# A helical minibinder meets a Streptomyces F5/8 type C domain

A histidine sits on one of the β-strands of our target, a polar ring at a site otherwise rich in leucine, valine and other small or nonpolar residues. The target is an F5/8 type C domain-containing protein from Streptomyces, and the sequence may represent just one domain of it.

Target: MRRSVYNMLVAKPTIAPALIASTTSGAAVDRLVDGDAARSAMILIHAGTVTDGTHTIEVQDSPNGSDWTAVAAEFLQGSEPAITSSNDAQVHEIGYTGHQRYLRVVSTVSGSPATGGVYGATVLLGYGRKMPPSRA

Starting binder, 72 residues: SAMDRQQLLEDAMEIMGDYVEENGLDVEEEEDAKELKKAAMKKVKKKGYSKKMYEPIIDALIRFMAMVMHNS

Predicted complex (target, then binder):
Amino acid sequence: MRRSVYNMLVAKPTIAPALIASTTSGAAVDRLVDGDAARSAMILIHAGTVTDGTHTIEVQDSPNGSDWTAVAAEFLQGSEPAITSSNDAQVHEIGYTGHQRYLRVVSTVSGSPATGGVYGATVLLGYGRKMPPSRA
Amino acid sequence: SAMDRQQLLEDAMEIMGDYVEENGLDVEEEEDAKELKKAAMKKVKKKGYSKKMYEPIIDALIRFMAMVMHNS
């Protein structure tokens, strides 16, 4: 059966694409777009070349955008990657099945990289099929 | 670079979103997902991206679109 769903996806960066050589906390992403129910979410880590260091990705959620907790593995689909030169130049995806309003990604950098890696992290938010989002 | 991959993600989202809306696809249906992937691969290739870059992004977007439709 075919269905029409408008406004399928919104992309909100949490870690802006950059050369990263030190621990970085991403921007908070609000899952309530237009004040409606929190949208379905998936995190994409789009990595280019990672020359050195170990870049350990942690998804965090928060009820208020201020008090952050690491998301328990039971609320993630897939695994939080540790990105090195061995698994760079690819997309790492992590589904989110938790219930908190805000999401972010933290990249903890270890191994004292001289160069670092080029990557970013984006939260994808989708609309529900039952009702289009309110404009006001 | 990560910037090229971010632009590819945005291009693929636009192409695939437009295709789904234009053709009334239900991405949860296997035939519709296959149709979407085939069309997306062709259109994104025309943008000049390599298959190694775009195929994983298209696959991830199909999985996400299916999840969104399922949860709606």
């Amino acid at each position: 059966m075919r269905r029409s769903v408008y406004n399928m996806l919104v992309a909100k960066p949490t870690i802006a694409p950059a050369l990263i050589a030190s621990t970085t906390s991403g921007a908070a992403v609000d899952r309530l777009v237009d004040g409606d129910a929190a949208r379905s979410a998936m995190i994409l880590i789009h990595a280019g070349t990672v020359t050195d260091g170990t870049h350990t990705i942690e998804v965090q959620d928060s009820p208020n955008g201020s008090d952050w907790t690491a998301v328990a593995a039971e609320f993630l689909q897939g695994s939080e990657p540790a990105i090195t030169s061995s698994n760079d130049a690819q997309v790492h995806e992590i589904g989110y099945t938790g219930h908190q309003r805000y999401l972010r990604v933290v990249s903890t950098v270890s191994g004292s990289p001289a160069t670092g890696g080029v990557y970013g992290a984006t939260v994808l938010l989708g609309y529900g099929r039952k009702m289009p989002p309110s404009r006001a | 670079s990560a910037m090229d991959r971010q632009q590819l993600l945005e291009d693929a989202m636009e192409i695939m979103g437009d295709y789904v809306e234009e053709n009334g696809l239900d991405v949860e249906e296997e035939e519709d997902a296959k149709e979407l992937k085939k069309a997306a691969m062709k259109k994104v290739k025309k943008k000049g991206y390599s298959k190694k870059m775009y195929e994983p992004i298209i696959d991830a977007l199909i999985r996400f679109m299916a999840m969104v439709m399922h949860n709606s």

Every structure and binding outcome here is a computed prediction, with no affinity measurement behind it.

The binder has three helices. Helix 1 lies near that histidine, target H46, and helix 3 crosses the strands carrying target L9, M42, E93 and L124. We compare each candidate with the reference, the best design so far, beginning with the starting binder.

## The binder's loop and helix 2

We begin with D26->W/A60->N. Binder D26, in the loop after helix 1, rests against target R2, while A60 on helix 3 grazes target M42, L44 and E93. The pair is predicted to diminish binding sharply, and no reliable pose emerges. Losing an acid beside an arginine could hurt, as could crowding helix 3, but we cannot separate the two.

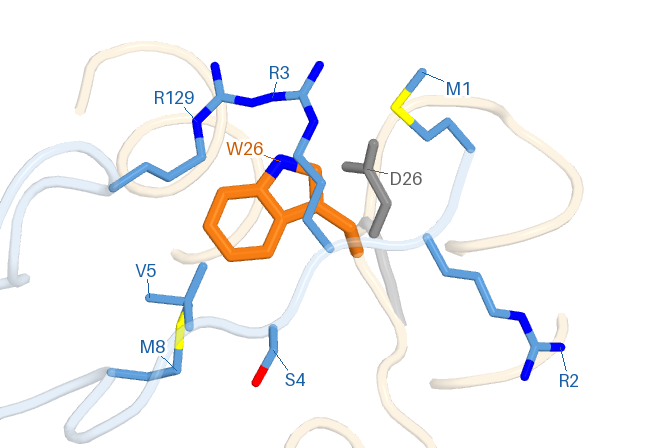
D26->W laid onto the reference pose near target R2 and R3, with the old side chain gray, the new one orange and target residues blue. These views use one predicted model apiece and draw its polar contacts as dashes; a bond that most other predictions lack is treated as absent in the text.

On helix 2, D32->F replaces an aspartate that forms a salt bridge with target R2. Predicted binding is essentially unchanged, and we keep the reference. The phenylalanine finds no lasting partner, and the pose shifts: binder L25 and L61 meet target M8 and L124, while binder Q6 and L9 let go of target T122 and L44, respectively. The salt bridge seems dispensable, perhaps because these gains offset the losses.

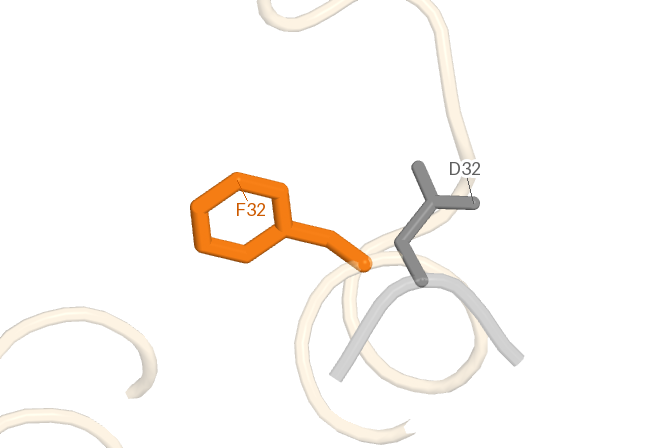
D32->F with the old binder laid onto the new pose, and no target residue near enough to draw.

## Helix 3 across the strands

Binder M65 lies against target L9, and M65->G removes its side chain. This is predicted to diminish binding severely, leaving no dependable pose. Glycine probably costs twice, giving up a nonpolar contact and making the helix less stable.

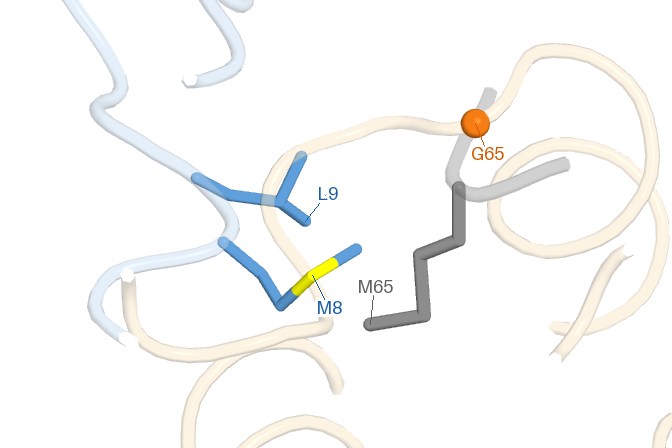
M65->G laid onto the reference pose, beside target M8 and L9.

Its neighbor, binder F64, nestles among target L9, S40, A41, M42, L124, L125 and G126. F64->Y adds just a hydroxyl, yet is predicted to diminish binding drastically. The complex has no convincing pose. A likely reading is that this largely nonpolar pocket has neither room nor a good partner for the added polar group.

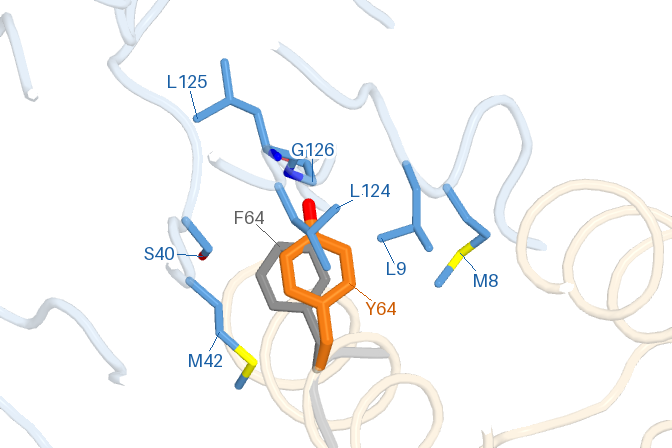
F64->Y laid onto the reference pose, among target L9, S40, M42 and L124 to G126.

One helical turn back, L61->Y changes a binder leucine that only brushes target L9 and L124. Here the prediction is much diminished binding, with no settled pose. So light a contact does not explain the loss; the leucine may help hold the binder's helices together.

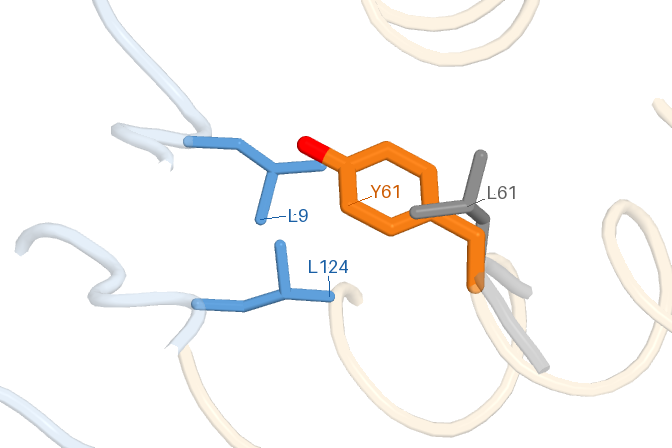
L61->Y laid onto the reference pose, next to target L9 and L124.

## Along helices 1 and 3

Binder Q6 on helix 1 hydrogen-bonds to target T122, and Q6->N shortens it by one carbon. The substitution is predicted to leave binding about where it was, so it is not adopted. The asparagine leans on target P17 instead, suggesting that the bond to T122 is replaceable.

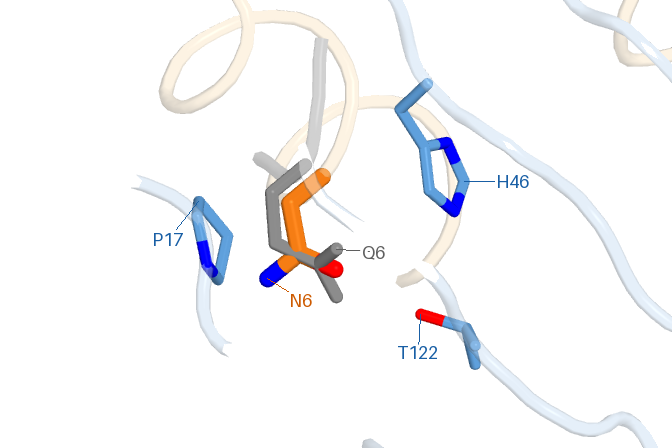
Q6->N with target P17, H46 and T122.

On helix 3, A60->E alters the alanine that skims target M42, L44 and E93. Binding is predicted to diminish greatly, and the binder cannot be placed with confidence. Glutamate would bring a negative charge close to target E93. Since the asparagine variant also fared poorly, albeit with another substitution, a shortage of space may be the common cause.

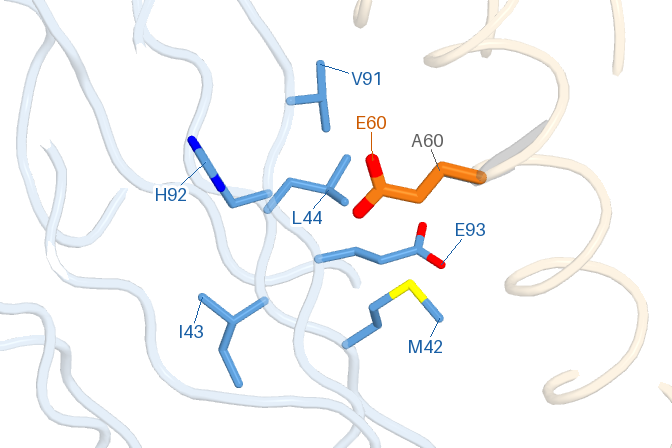
A60->E laid onto the reference pose, facing target M42, L44 and E93.

In M3->L/V44->L, binder M3 just reaches target P17, and V44 on helix 2 has no consistent target contact. The predicted effect on binding is neutral, and the reference stays. L3 still grazes P17 and binder L44 remains clear of the target, as we might expect of conservative changes away from the center of the interface.

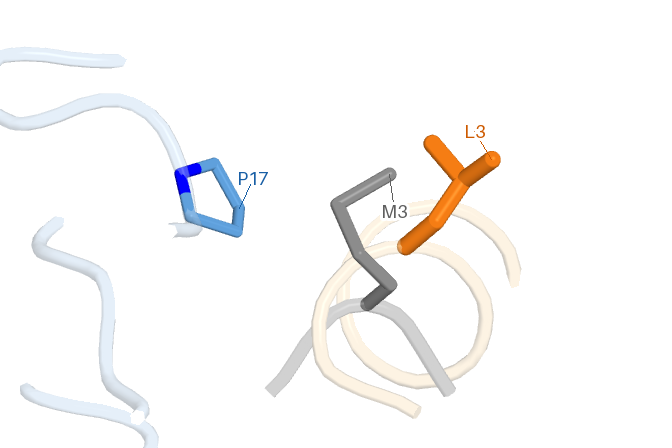
M3->L beside target P17.

Binder R5 lies against target H46, and R5->Q trades its long, charged side chain for a neutral amide. This is predicted to boost binding substantially, and the candidate becomes the reference. Q5 keeps the contact with H46 and adds a hydrogen bond to the backbone of target A47. Glutamine appears to have the right reach to do both, and a backbone partner, being relatively fixed, may help locate the helix.

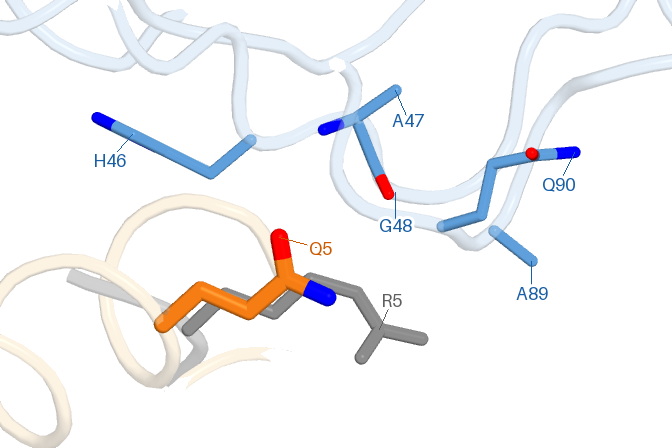
R5->Q with target H46, A47, G48 and Q90.

We return to the pocket lined by target L9, M42 and L124 with F64->H. The substitution is predicted to diminish binding heavily. H64 still touches target L9, S40, A41, M42 and L124, but no longer L125 or G126. Binder E21 and V68 pick up target Y6 and Y127, while binder N71 loses the hydrogen bond to target S40 that it makes in the current reference. A smaller, more polar ring seems a poor filling for this pocket.

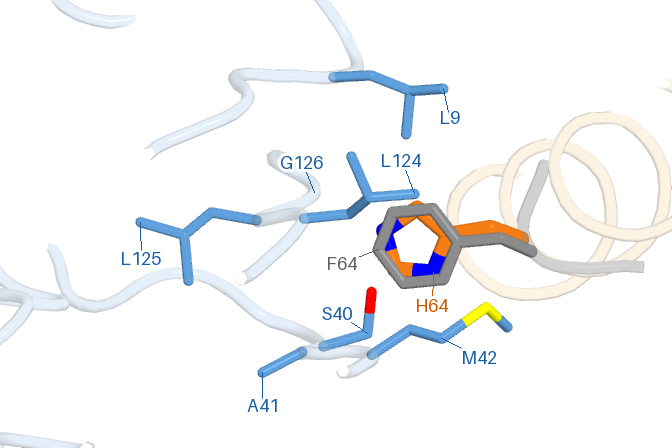
F64->H among target L9, S40 to M42 and L124 to G126.

## The tip of helix 1 and its surroundings

Next comes A2->R/L61->E. In the reference, binder A2 sits against target P17, V118 and Y119, and L61 lightly touches target L124. Together they are predicted to diminish binding steeply, with no trustworthy pose. Each puts a charge in nonpolar surroundings, so either could be responsible.

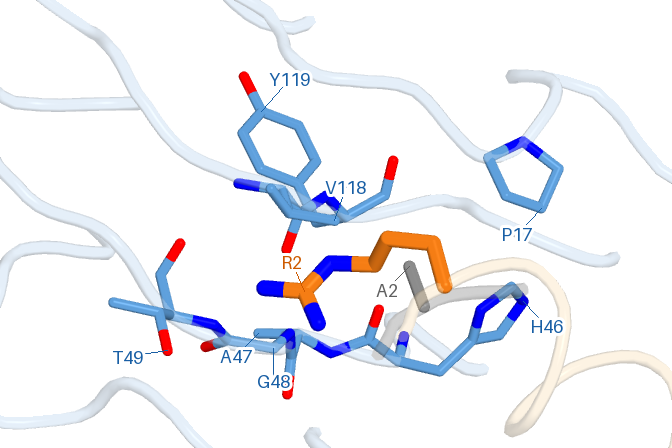
A2->R laid onto the reference pose, near target P17, H46, V118 and Y119.

A2->V/Q6->L changes that same alanine, along with the glutamine bonded to target T122. The pair is predicted to boost binding, and both substitutions join Q5 in the reference. V2 retains target P17, V118 and Y119 and now reaches H46; L6 gives up the hydrogen bond and settles against P17 and H46. Covering the two rings with nonpolar side chains plausibly explains the gain, although neither substitution can claim it alone.

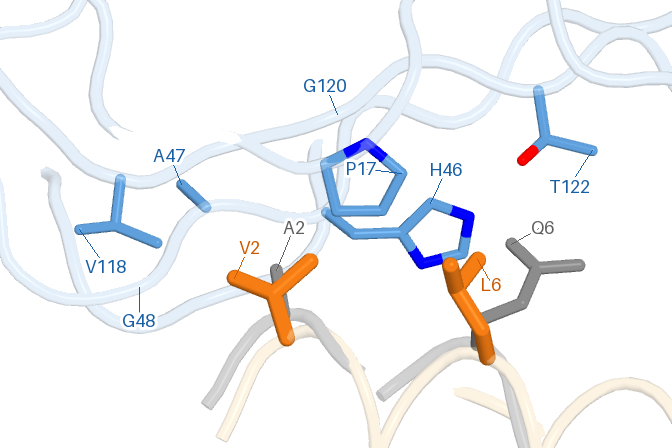
A2->V/Q6->L around target P17, H46, V118 and T122.

## The periphery and the pocket

In the binder's loop, L25 now rests on target R2. With L25->N, predicted binding is greatly diminished. The asparagine holds no regular contact with the target. Leucine may cover the nonpolar stem of the arginine, or support the loop itself, in a way a short amide cannot.

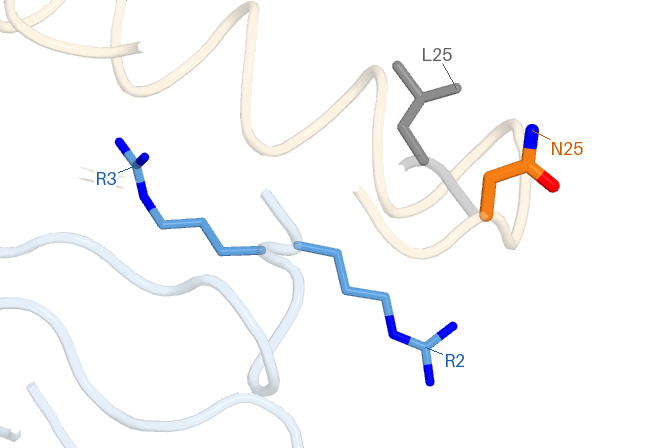
L25->N near target R2 and R3.

F64->N puts an amide where the binder's phenyl ring spans target L9, S40 to M42 and L124 to G126. It is predicted to diminish binding by a wide margin. N64 touches target L9 and M42 and hydrogen-bonds to S40, but the other pocket contacts disappear. Binder N71 again loses its bond to S40, and V68 again meets target Y127. Taken with tyrosine and histidine, this suggests that the pocket prefers a full, nonpolar ring, even over a new hydrogen bond.

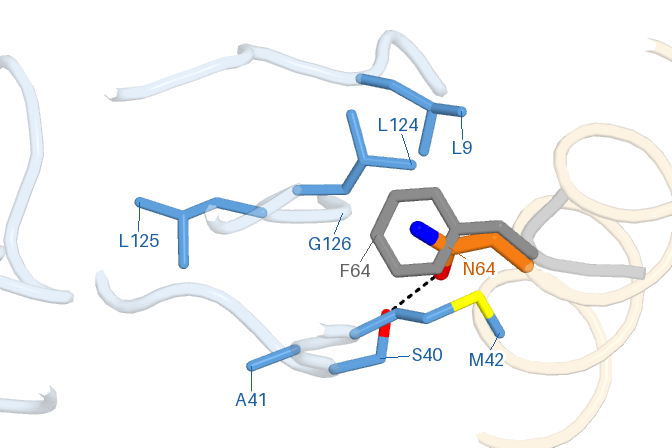
F64->N among target L9, S40, M42 and L124 to G126.

Now consider V20->T/R63->V. Binder V20 on helix 1 has no stable target contact, whereas R63 on helix 3 forms a salt bridge with target E93. A large drop in binding is predicted. T20 stays off the target and V63 only skims target M42, though binder E21 and A60 gain contact with target S4 and E93. The missing salt bridge is the natural suspect, but the threonine may share the blame.

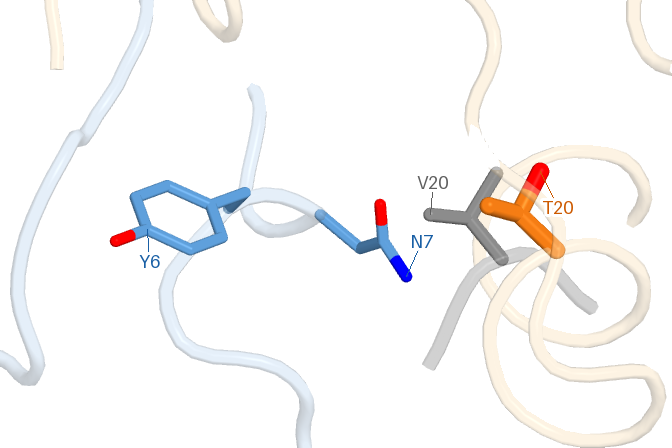
V20->T near target Y6 and N7.

D26->M revisits the loop aspartate, which by now merely brushes target R3. This single substitution is predicted to diminish binding strongly. M26 makes no lasting contact, and far away binder V2 loses target Y119. These contacts hardly account for so large an effect. Aspartate may shape the loop or complement the nearby positive charges, roles that tryptophan would not fill either.

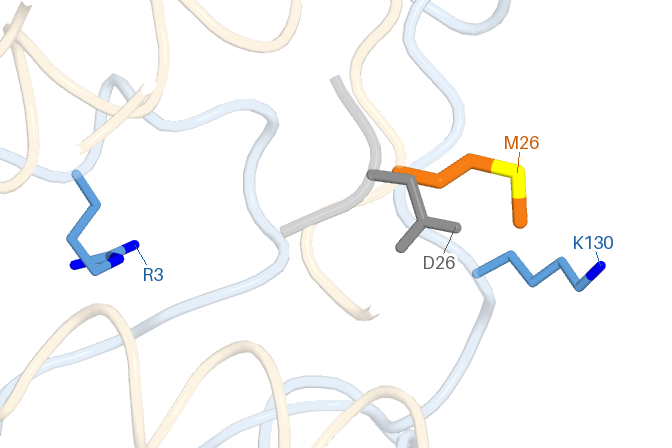
D26->M with target R3 and K130.

## Around target H46

In Q5->N/E28->V, binder Q5 touches target H46 and bonds to the A47 backbone, while loop residue E28 currently has no steady partner. The combination is predicted to diminish binding. N5 stays on H46 but lacks the backbone bond, binder V2 slips off H46, and V28 remains unengaged. Asparagine is probably too short, though a contribution from V28 cannot be excluded.

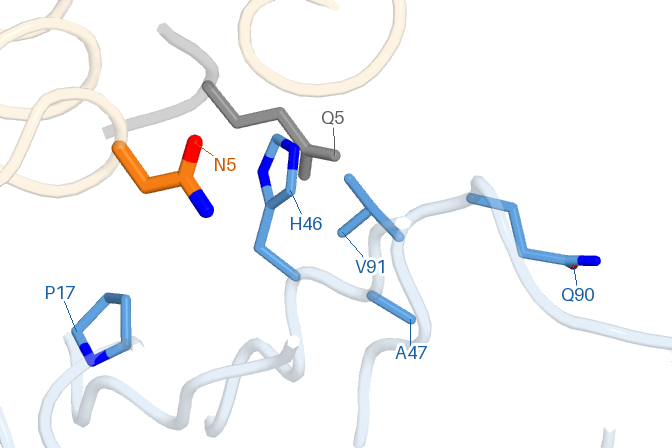
Q5->N with target P17, H46, A47 and Q90.

L9->Q/S72->Q changes a helix 1 leucine lying on target L44 and L124, and the binder's terminal serine, which grazes target R39 and G128. This candidate is predicted to boost binding, and it takes over as the reference. Q9 exchanges the nonpolar contacts for a hydrogen bond to target H46. Q72 only flanks target R39, G128 and R129, but neighboring binder N71 gains a hydrogen bond to the R39 backbone. The benefit could come from either end of the interface, or both.

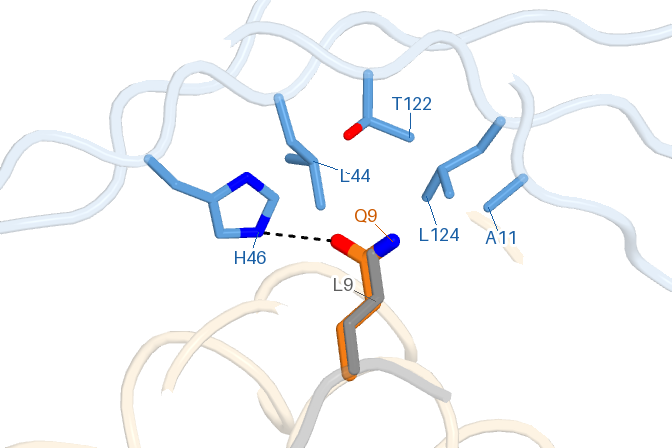
L9->Q with target L44, H46, T122 and L124.

Q5->P/M65->P replaces the binder glutamine that engages target H46 and A47, and the methionine resting on target L9. Binding is predicted to diminish profoundly, and no credible pose remains. Proline lacks the backbone NH that a helix uses for hydrogen bonding, so beyond removing useful side chains, these substitutions may distort either helix.

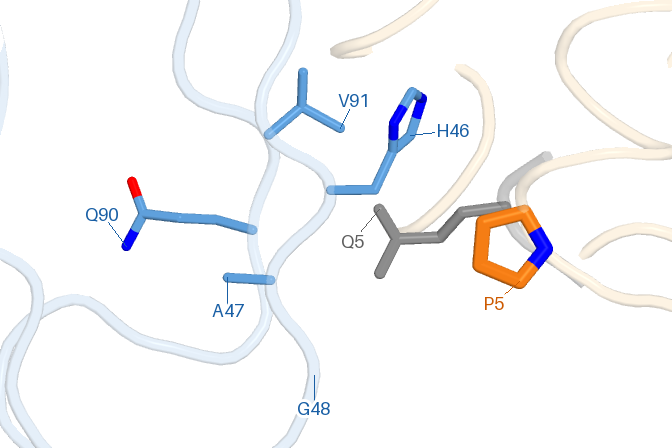
Q5->P laid onto the reference pose, near target H46, A47 and Q90.

## What this target wants from a binder

The best design carries A2->V/R5->Q/Q6->L/L9->Q/S72->Q. It is predicted to bind far better than the starting binder, and its interface is modelled with confidence.

Final binder: SVMDQLQLQEDAMEIMGDYVEENGLDVEEEEDAKELKKAAMKKVKKKGYSKKMYEPIIDALIRFMAMVMHNQ

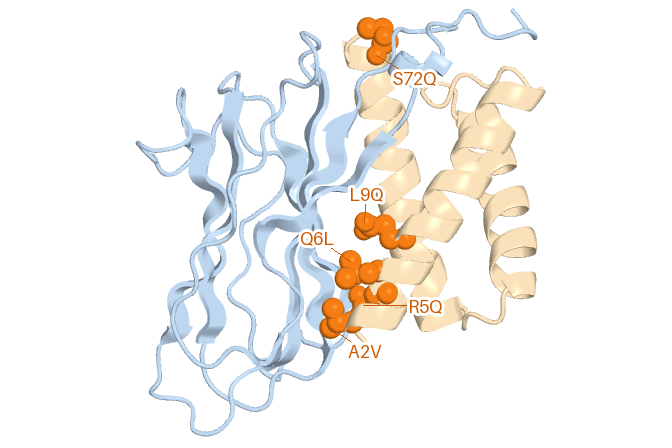
The whole final complex, with the target pale blue, the binder pale orange and side chains that differ from the start as orange spheres.

On helix 1, the predictions favor surrounding target H46. Glutamine at binder position 5 touches the ring and reaches the A47 backbone, the only gain traced to a single substitution. Medium-sized nonpolar side chains at positions 2 and 6 cover target P17 and H46, and glutamine at 9 offers the histidine a hydrogen bond, though each of these arrived as part of a pair.

On helix 3, the predictions favor phenylalanine at 64 in the pocket formed by target L9, M42 and L124, supported by methionine at 65 and leucine at 61. They also favor a small residue at 60 and, less certainly, arginine at 63 opposite target E93. Binder M13, I57, M67, V68 and N71 complete the modelled interface but were never varied.

The predictions argue against polar replacements for binder F64, bulk or charge at 60 and 61, and glycine or proline in the contacting helices. They also favor leaving loop residues L25 and D26 alone, since a residue can matter even when it has little contact with the target.